The target is a helix-turn-helix domain-containing protein from Brevibacillus, or possibly one domain of it. Its site is a mostly helical surface rich in aromatic and aliphatic side chains.

Target sequence: MQKEISSTITTEERPFYVILEQAKQGDTAALEQVLEHLEPYMKYLANYINMPREDSIQEMKVKFIEILKNNGHL

Starting nanobody: EVQLVESGGGLVQPGGSLTLSCAASGFTLSSFLTAWYRQAPGKKRELVAFIFFFGEVLYMDSVKGRFTISRDNAKNSVYLQMNSLRAEDTAVYYCAALDIRLGLLSWGQGTLVTVSS

Computed backbone of the complex, before any changes:
């Protein structure tokens, strides 16, 4: 039985598509990572929505979450 | 070098349909977020709908259920199918590609959609 614990644990960001697939399957931590990755896009797009910036970003996040949770209902 | 060309605009009666096309050259469209915007006379340019590089689509409430965005990677193109058109949909429509670091990369001259009874 091997008891070796590696002292060189590499913290690598998972590829985006792996994290996206986990979020689609209901992993809430993966969903948060996806939203964080997409936030710069949402901040830019919010400039073209006629509502307060913070509300625009929140609306886009909510819509995105709903689409991922309802993946099979399209 | 980097170009987006919109087409498919025209005059249509309320309740009618049109398909807009956005063809890209000089870059691979599916590597970017592609957005459709519109600008009605005297109004600010506003977001209509967009497709992320990974294929998910979001629509603004004013068009949800009436407009459908799609992408054909083989033709390096994005389309906007517009159904149940209303007078308030009258605008010049633009497509744009967004890079996460640079923001807007490009858009073209737009294509005019006129919905008139």
């Amino acid at each position: 039985m091997q008891k070796e614990i590696s002292s060189t644990i590499t913290t690598e960001e998972r590829p985006f598509y792996v994290i996206l697939e986990q979020a689609k399957q209901g992993d809430t931590a993966a969903l948060e990572q996806v939203l964080e990755h997409l936030e710069p896009y949402m901040k830019y797009l919010a400039n073209y929505i006629n509502m307060p910036r913070e509300d625009s970003i929140q609306e886009m996040k909510v819509k995105f979450i709903e689409i991922l949770k309802n993946n099979g209902h399209l | 070098e980097v170009q987006l060309v919109e087409s498919g605009g025209g005059l249509v009666q309320p309740g009618g349909s049109l398909t807009l096309s956005c063809a890209a050259s000089g870059f691979t469209l599916s590597s970017f977020l592609t957005a459709w915007y519109r600008q009605a006379p005297g109004k600010k340019r506003e977001l209509v709908a967009f497709i992320f590089f990974f294929g998910e689509v979001l629509y603004m409430d004013s068009v949800k259920g009436r407009f459908t965005i799609s992408r054909d990677n083989a033709k390096n193109s994005v389309y906007l199918q517009m159904n149940s058109l209303r007078a308030e949909d009258t605008a010049v429509y633009y497509c744009a590609a967004l890079d996460i670091r640079l923001g807007l990369l490009s858009w073209g001259q737009g294509t005019l959609v006129t919905v008139s009874s």

Every verdict here comes from scoring a modelled interface, so structures and outcomes are both computed, not measured. Each variant is built on the incumbent, the best design so far. Mutations are always in the nanobody, and numbering is sequential along each chain.

## Variant 1: position 52

What does p.Phe52Tyr do in CDR2?

Result: It ranks far worse. Phe52 rests against target Leu38, Tyr41 and Phe64, and with tyrosine no reliable complex is predicted. Burying a hydroxyl among those side chains is probably costly.

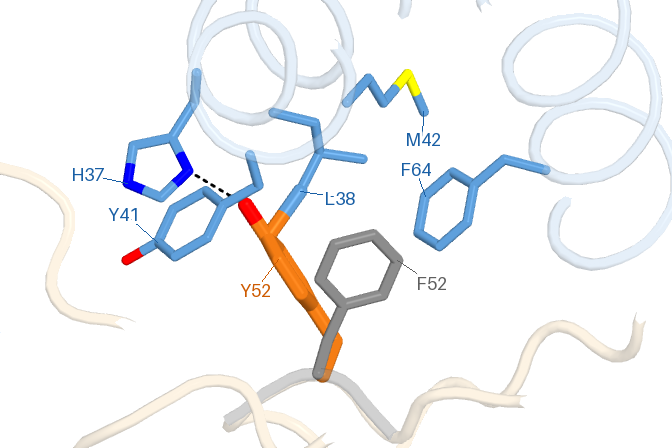
The p.Phe52Tyr mutation, old side chain gray and new orange, with target residues including Leu38, Tyr41 and Phe64 in blue. Each close-up shows one of several predicted models, with close polar atoms joined by dashes; a bond that most other predictions lack is treated as absent in the text.

## Variant 2: position 58

How does p.Leu58Asn fare in CDR2?

Result: It comes out far behind, with no dependable placement. Leucine meets target Met60, Lys63 and Ile67, whose nonpolar portions likely suit a polar amide poorly.

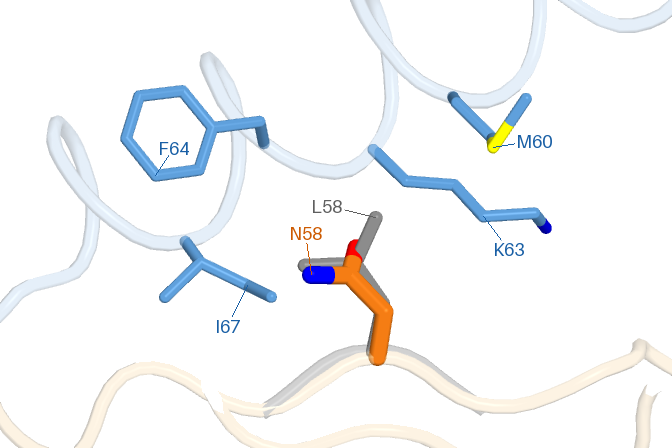
The p.Leu58Asn variant overlaid on the earlier pose, beside target Met60, Lys63 and Ile67.

## Variant 3: position 56

What follows from p.Glu56Asp in CDR2?

Result: The design ranks lower. Glutamate lies against target Phe64, while aspartate only grazes Lys24, Phe64 and Leu68. Shortening the side chain seems to sacrifice packing while keeping the charge.

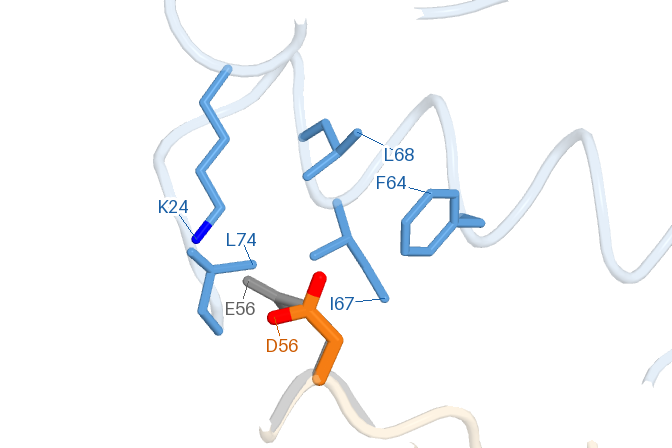
The p.Glu56Asp mutation near target Lys24, Phe64 and Leu68.

## Variant 4: position 56

And what about p.Glu56Leu?

Result: It ranks higher and becomes the incumbent. Leucine keeps the contact with target Phe64 and adds Ile67, suggesting that this greasy patch prefers a hydrocarbon to a carboxylate.

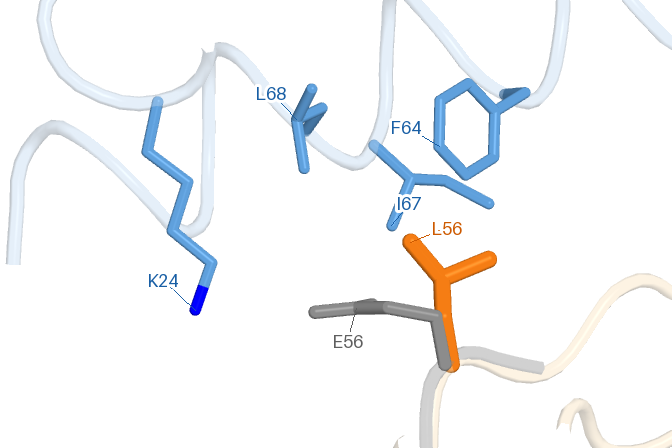
The p.Glu56Leu mutation near target Phe64 and Ile67.

## Variant 5: position 100

How does p.Ile100Tyr play out in CDR3?

Result: It underperforms in silico. Isoleucine touches target His37, Pro40 and Tyr41. Tyrosine keeps the latter two and hydrogen bonds to Glu12, but loses His37. The new bond apparently does not pay for the exchange.

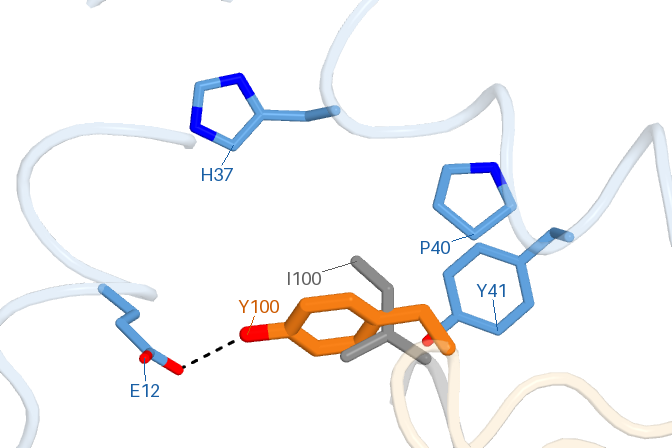
The p.Ile100Tyr mutation with target Glu12, His37, Pro40 and Tyr41.

## Variant 6: position 50

What happens with p.Phe50Ile in CDR2?

Result: The variant ranks far lower and finds no convincing pose. The phenyl ring sits against target Leu45 and Met60. Isoleucine is also hydrophobic, but may lack the reach and flat shape to fill that space.

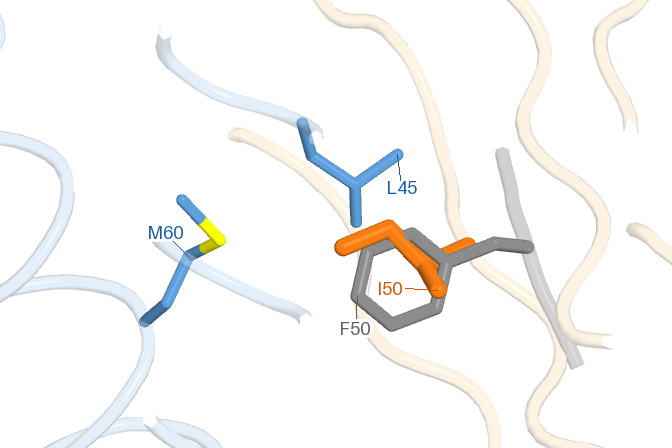
The p.Phe50Ile mutation beside target Leu45 and Met60.

## Variant 7: positions 100 and 101

What do p.Ile100Pro and p.Arg101Tyr do together in CDR3?

Result: The pair comes out ahead in the prediction, and both are carried forward. Proline retains target Pro40 and Tyr41 but drops His37, while neither residue at 101 makes a consistent contact in this comparison. The contacts do not explain the gain, and neither mutation can be credited alone.

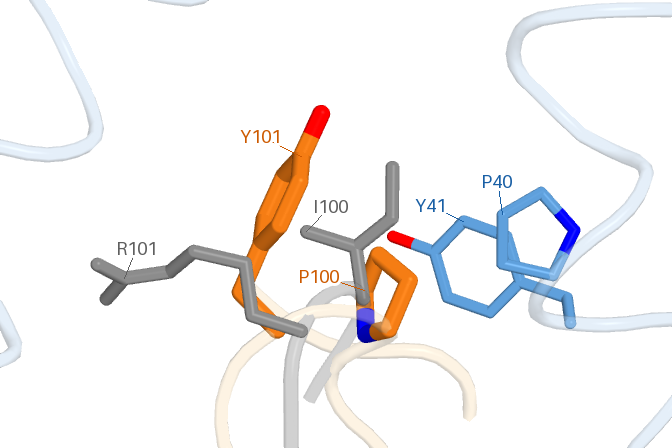
The p.Ile100Pro and p.Arg101Tyr mutations near target Pro40 and Tyr41, with the old binder overlaid on the new pose.

## Variant 8: positions 35 and 54

How does p.Ala35Phe in CDR1 combine with p.Phe54Glu in CDR2?

Result: The combination ranks far worse. Ala35 only brushes target Leu45, whereas Phe35 presses on Leu45 and Tyr48. Glu54, however, keeps none of phenylalanine's contacts with target Phe16, Tyr17, Leu20, Leu38 and Phe64. The nanobody shifts, separating its Phe53 from target Tyr41 and its Leu56 from target Ile67. A charge facing that hydrophobic cluster is a plausible cause, though the added bulk at 35 could contribute.

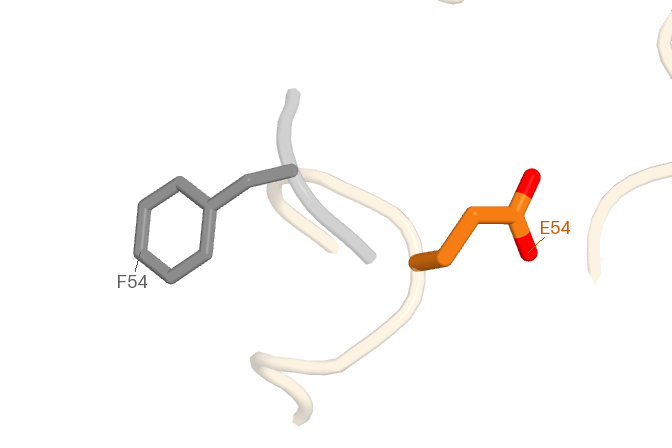
The p.Phe54Glu mutation, old binder overlaid on the new pose, with no target residue near enough to draw.

## Variant 9: positions 54 and 98

What comes of p.Phe54Thr in CDR2 with p.Leu98Phe in CDR3?

Result: This design falls far behind, without a reliable pose. Threonine is probably too small for the cluster around Phe54, and a ring at 98 might crowd leucine's target neighbours Tyr41, Tyr44 and Leu45. The two effects cannot be separated here.

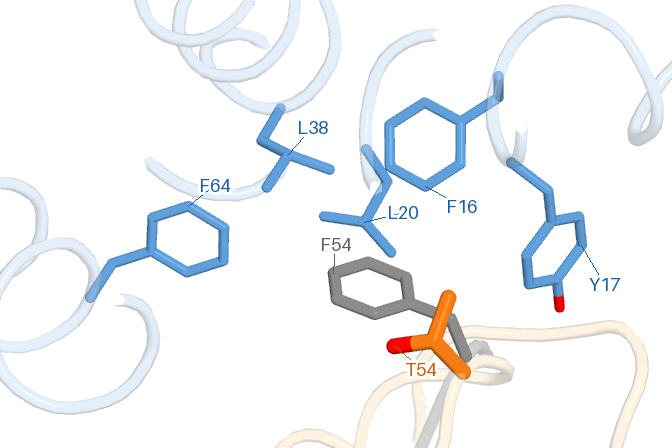
The p.Phe54Thr mutation overlaid on the earlier pose, among target Phe16, Tyr17, Leu20, Leu38 and Phe64.

## Variant 10: position 52

Where does p.Phe52Met land?

Result: It ranks below the incumbent. Of target Leu38, Tyr41 and Phe64, methionine holds only Tyr41. Nearby contacts reshuffle, with target Phe64 losing binder Phe54 and gaining Phe50 and Leu58. A flexible chain appears to be an incomplete substitute for the ring.

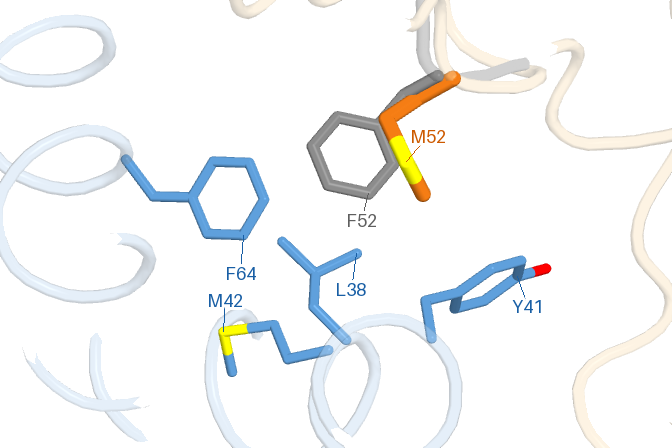
The p.Phe52Met mutation with target Leu38, Tyr41 and Phe64.

## Variant 11: positions 56 and 104

What about p.Leu56Asn in CDR2 plus p.Leu104Val in CDR3?

Result: They rank far lower, and the complex becomes uncertain. In the incumbent, Leu56 covers target Phe64 and Ile67, and Leu104 meets target Tyr44. Added polarity at 56, shorter reach at 104, or both may be responsible.

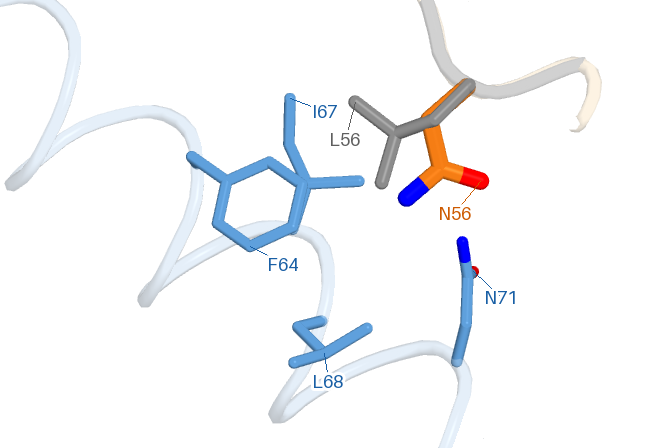
The p.Leu56Asn mutation overlaid on the earlier pose, near target Phe64 and Ile67.

## Variant 12: position 32

What effect does p.Phe32Ile have in CDR1?

Result: It underperforms by a wide margin in silico. Neither side chain touches the target consistently, so the contacts offer no explanation. The ring might support the nanobody's own loops.

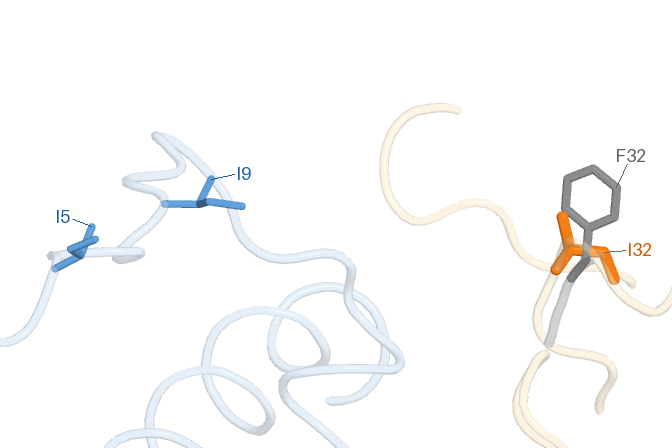
The p.Phe32Ile mutation with target Ile5 and Ile9.

## Variant 13: positions 53 and 105

How do p.Phe53Ile in CDR2 and p.Leu105Trp in CDR3 fare?

Result: Together they rank far worse, with no trustworthy placement. Phe53 leans on target Phe16 and Tyr41, while Leu105 has no stable target partner. Either losing the first ring or accommodating the bulky new one could be the problem.

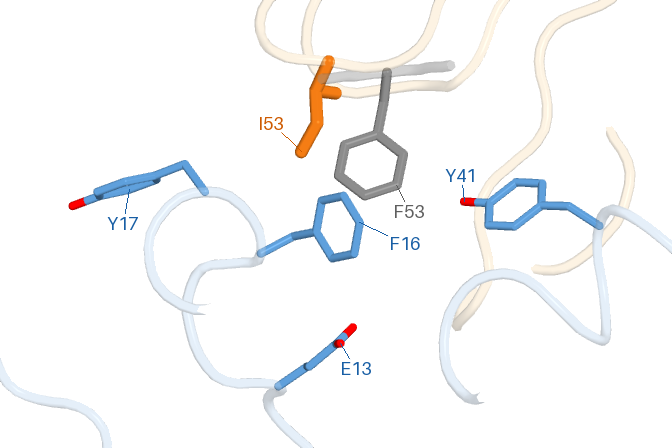
The p.Phe53Ile mutation near target Phe16, Tyr17 and Tyr41.

## Variant 14: position 105

What does p.Leu105Glu do?

Result: It outperforms the incumbent in silico and is kept. Unlike leucine, glutamate lies against target Tyr44 and hydrogen bonds to it. Binder Tyr101 also settles against target His37, forming hydrogen bonds to its side chain and backbone. These gains seem to outweigh the loss of packing by binder Leu98 on target Tyr41 and binder Leu104 on target Tyr44.

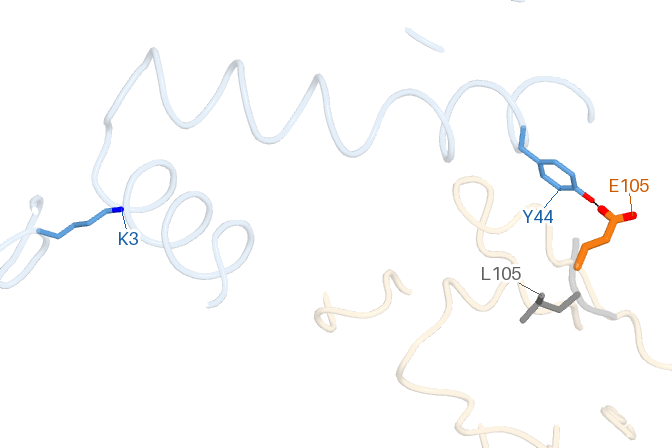
The p.Leu105Glu mutation with target Lys3 and Tyr44.

## Variant 15: positions 57 and 100

What happens when p.Val57Leu in CDR2 joins p.Pro100Leu in CDR3?

Result: The pair comes out behind. Either residue at 57 just skims target Ile67. Leu100 keeps target Pro40 and Tyr41, adding Tyr44 and a backbone hydrogen bond to Tyr41. Other contacts form too, but binder Leu33, Phe53 and Phe54 lose target Leu45, Tyr41 and Phe64, respectively. The local gains may come at the expense of the wider fit.

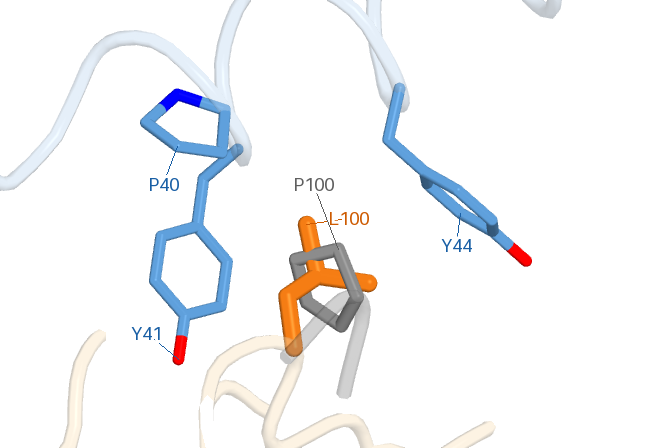
The p.Pro100Leu mutation beside target Pro40, Tyr41 and Tyr44.

## Variant 16: position 56

How does p.Leu56Val compare?

Result: It ranks about level, so leucine stays. Both side chains reach target Phe64 and Ile67, suggesting that nonpolar character matters more here than exact size.

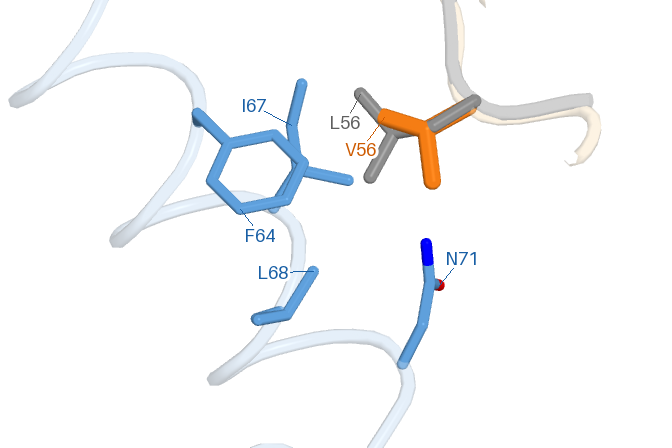
The p.Leu56Val mutation near target Phe64 and Ile67.

## Variant 17: position 98

What does p.Leu98Met change in CDR3?

Result: The ranking is essentially unchanged, and the incumbent stands. Methionine keeps target Tyr44 and adds Tyr41, a gain perhaps offset by the cost of ordering a flexible chain.

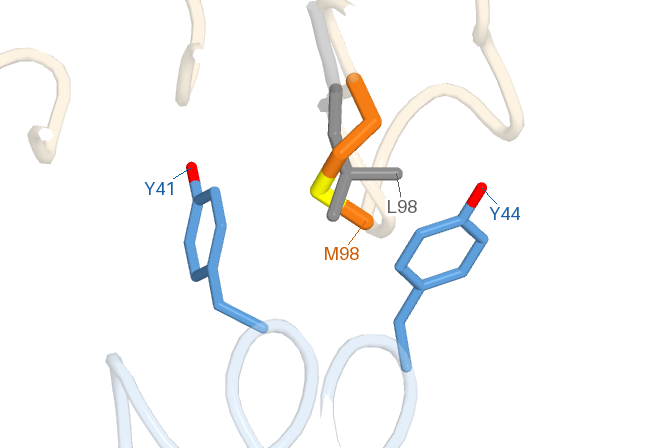
The p.Leu98Met mutation beside target Tyr41 and Tyr44.

## Variant 18: position 54

Where does p.Phe54Ser land?

Result: It ranks far lower and yields no reliable complex. Small, polar serine presumably cannot fill the space among target Phe16, Tyr17, Leu20, Leu38 and Phe64. This single mutation supports the idea that losing Phe54 also hurts variants 8 and 9.

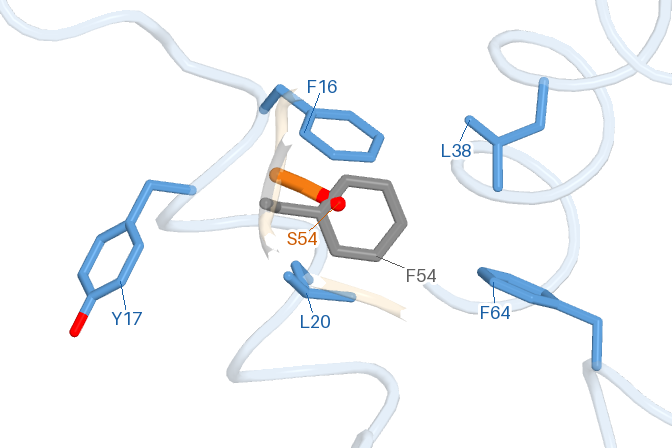
The p.Phe54Ser mutation among target Phe16, Tyr17, Leu20, Leu38 and Phe64.

## The overall best

Variant 14, carrying p.Glu56Leu, p.Ile100Pro, p.Arg101Tyr and p.Leu105Glu, ranks far better than the start and has a confidently predicted interface.

Its sequence: EVQLVESGGGLVQPGGSLTLSCAASGFTLSSFLTAWYRQAPGKKRELVAFIFFFGLVLYMDSVKGRFTISRDNAKNSVYLQMNSLRAEDTAVYYCAALDPYLGLESWGQGTLVTVSS

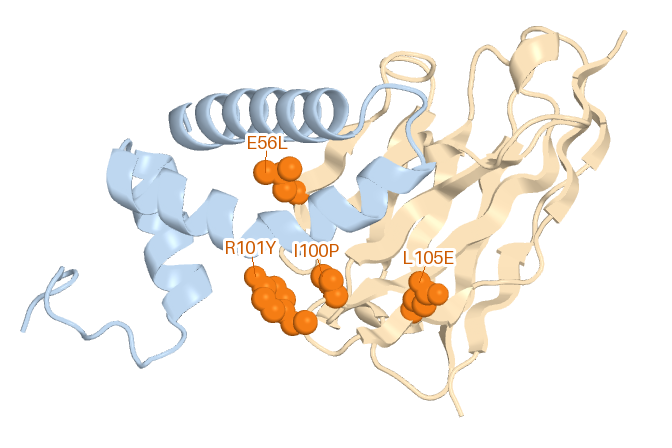
The whole final complex, target pale blue and nanobody pale orange, with side chains that differ from the start as orange spheres.

## What this target wants

The predictions favor a hydrophobic CDR2 with phenylalanine at 50, 52 and 54. Phe50 meets target Leu45 and Met60, while the other two share the cluster around target Leu38 and Phe64. Aliphatic side chains suit the patch around target Ile67: leucine or valine at 56, and leucine at 58. Binder Phe32 is favored despite lacking steady contacts, and Phe53 looks worth keeping, though it is never changed alone.

In CDR3, the predictions favor Pro100 with Tyr101 beside target His37, Pro40 and Tyr41, leucine or methionine at 98, and glutamate at 105 to hydrogen bond with target Tyr44. The framework also covers target Tyr48 and Ile49, through residues such as Leu47, but these contacts go untested.

The changes to avoid are replacing the CDR2 phenylalanines, even with tyrosine at 52, and putting polar side chains at 54, 56 or 58. An extra contact or hydrogen bond alone does not guarantee better predicted binding.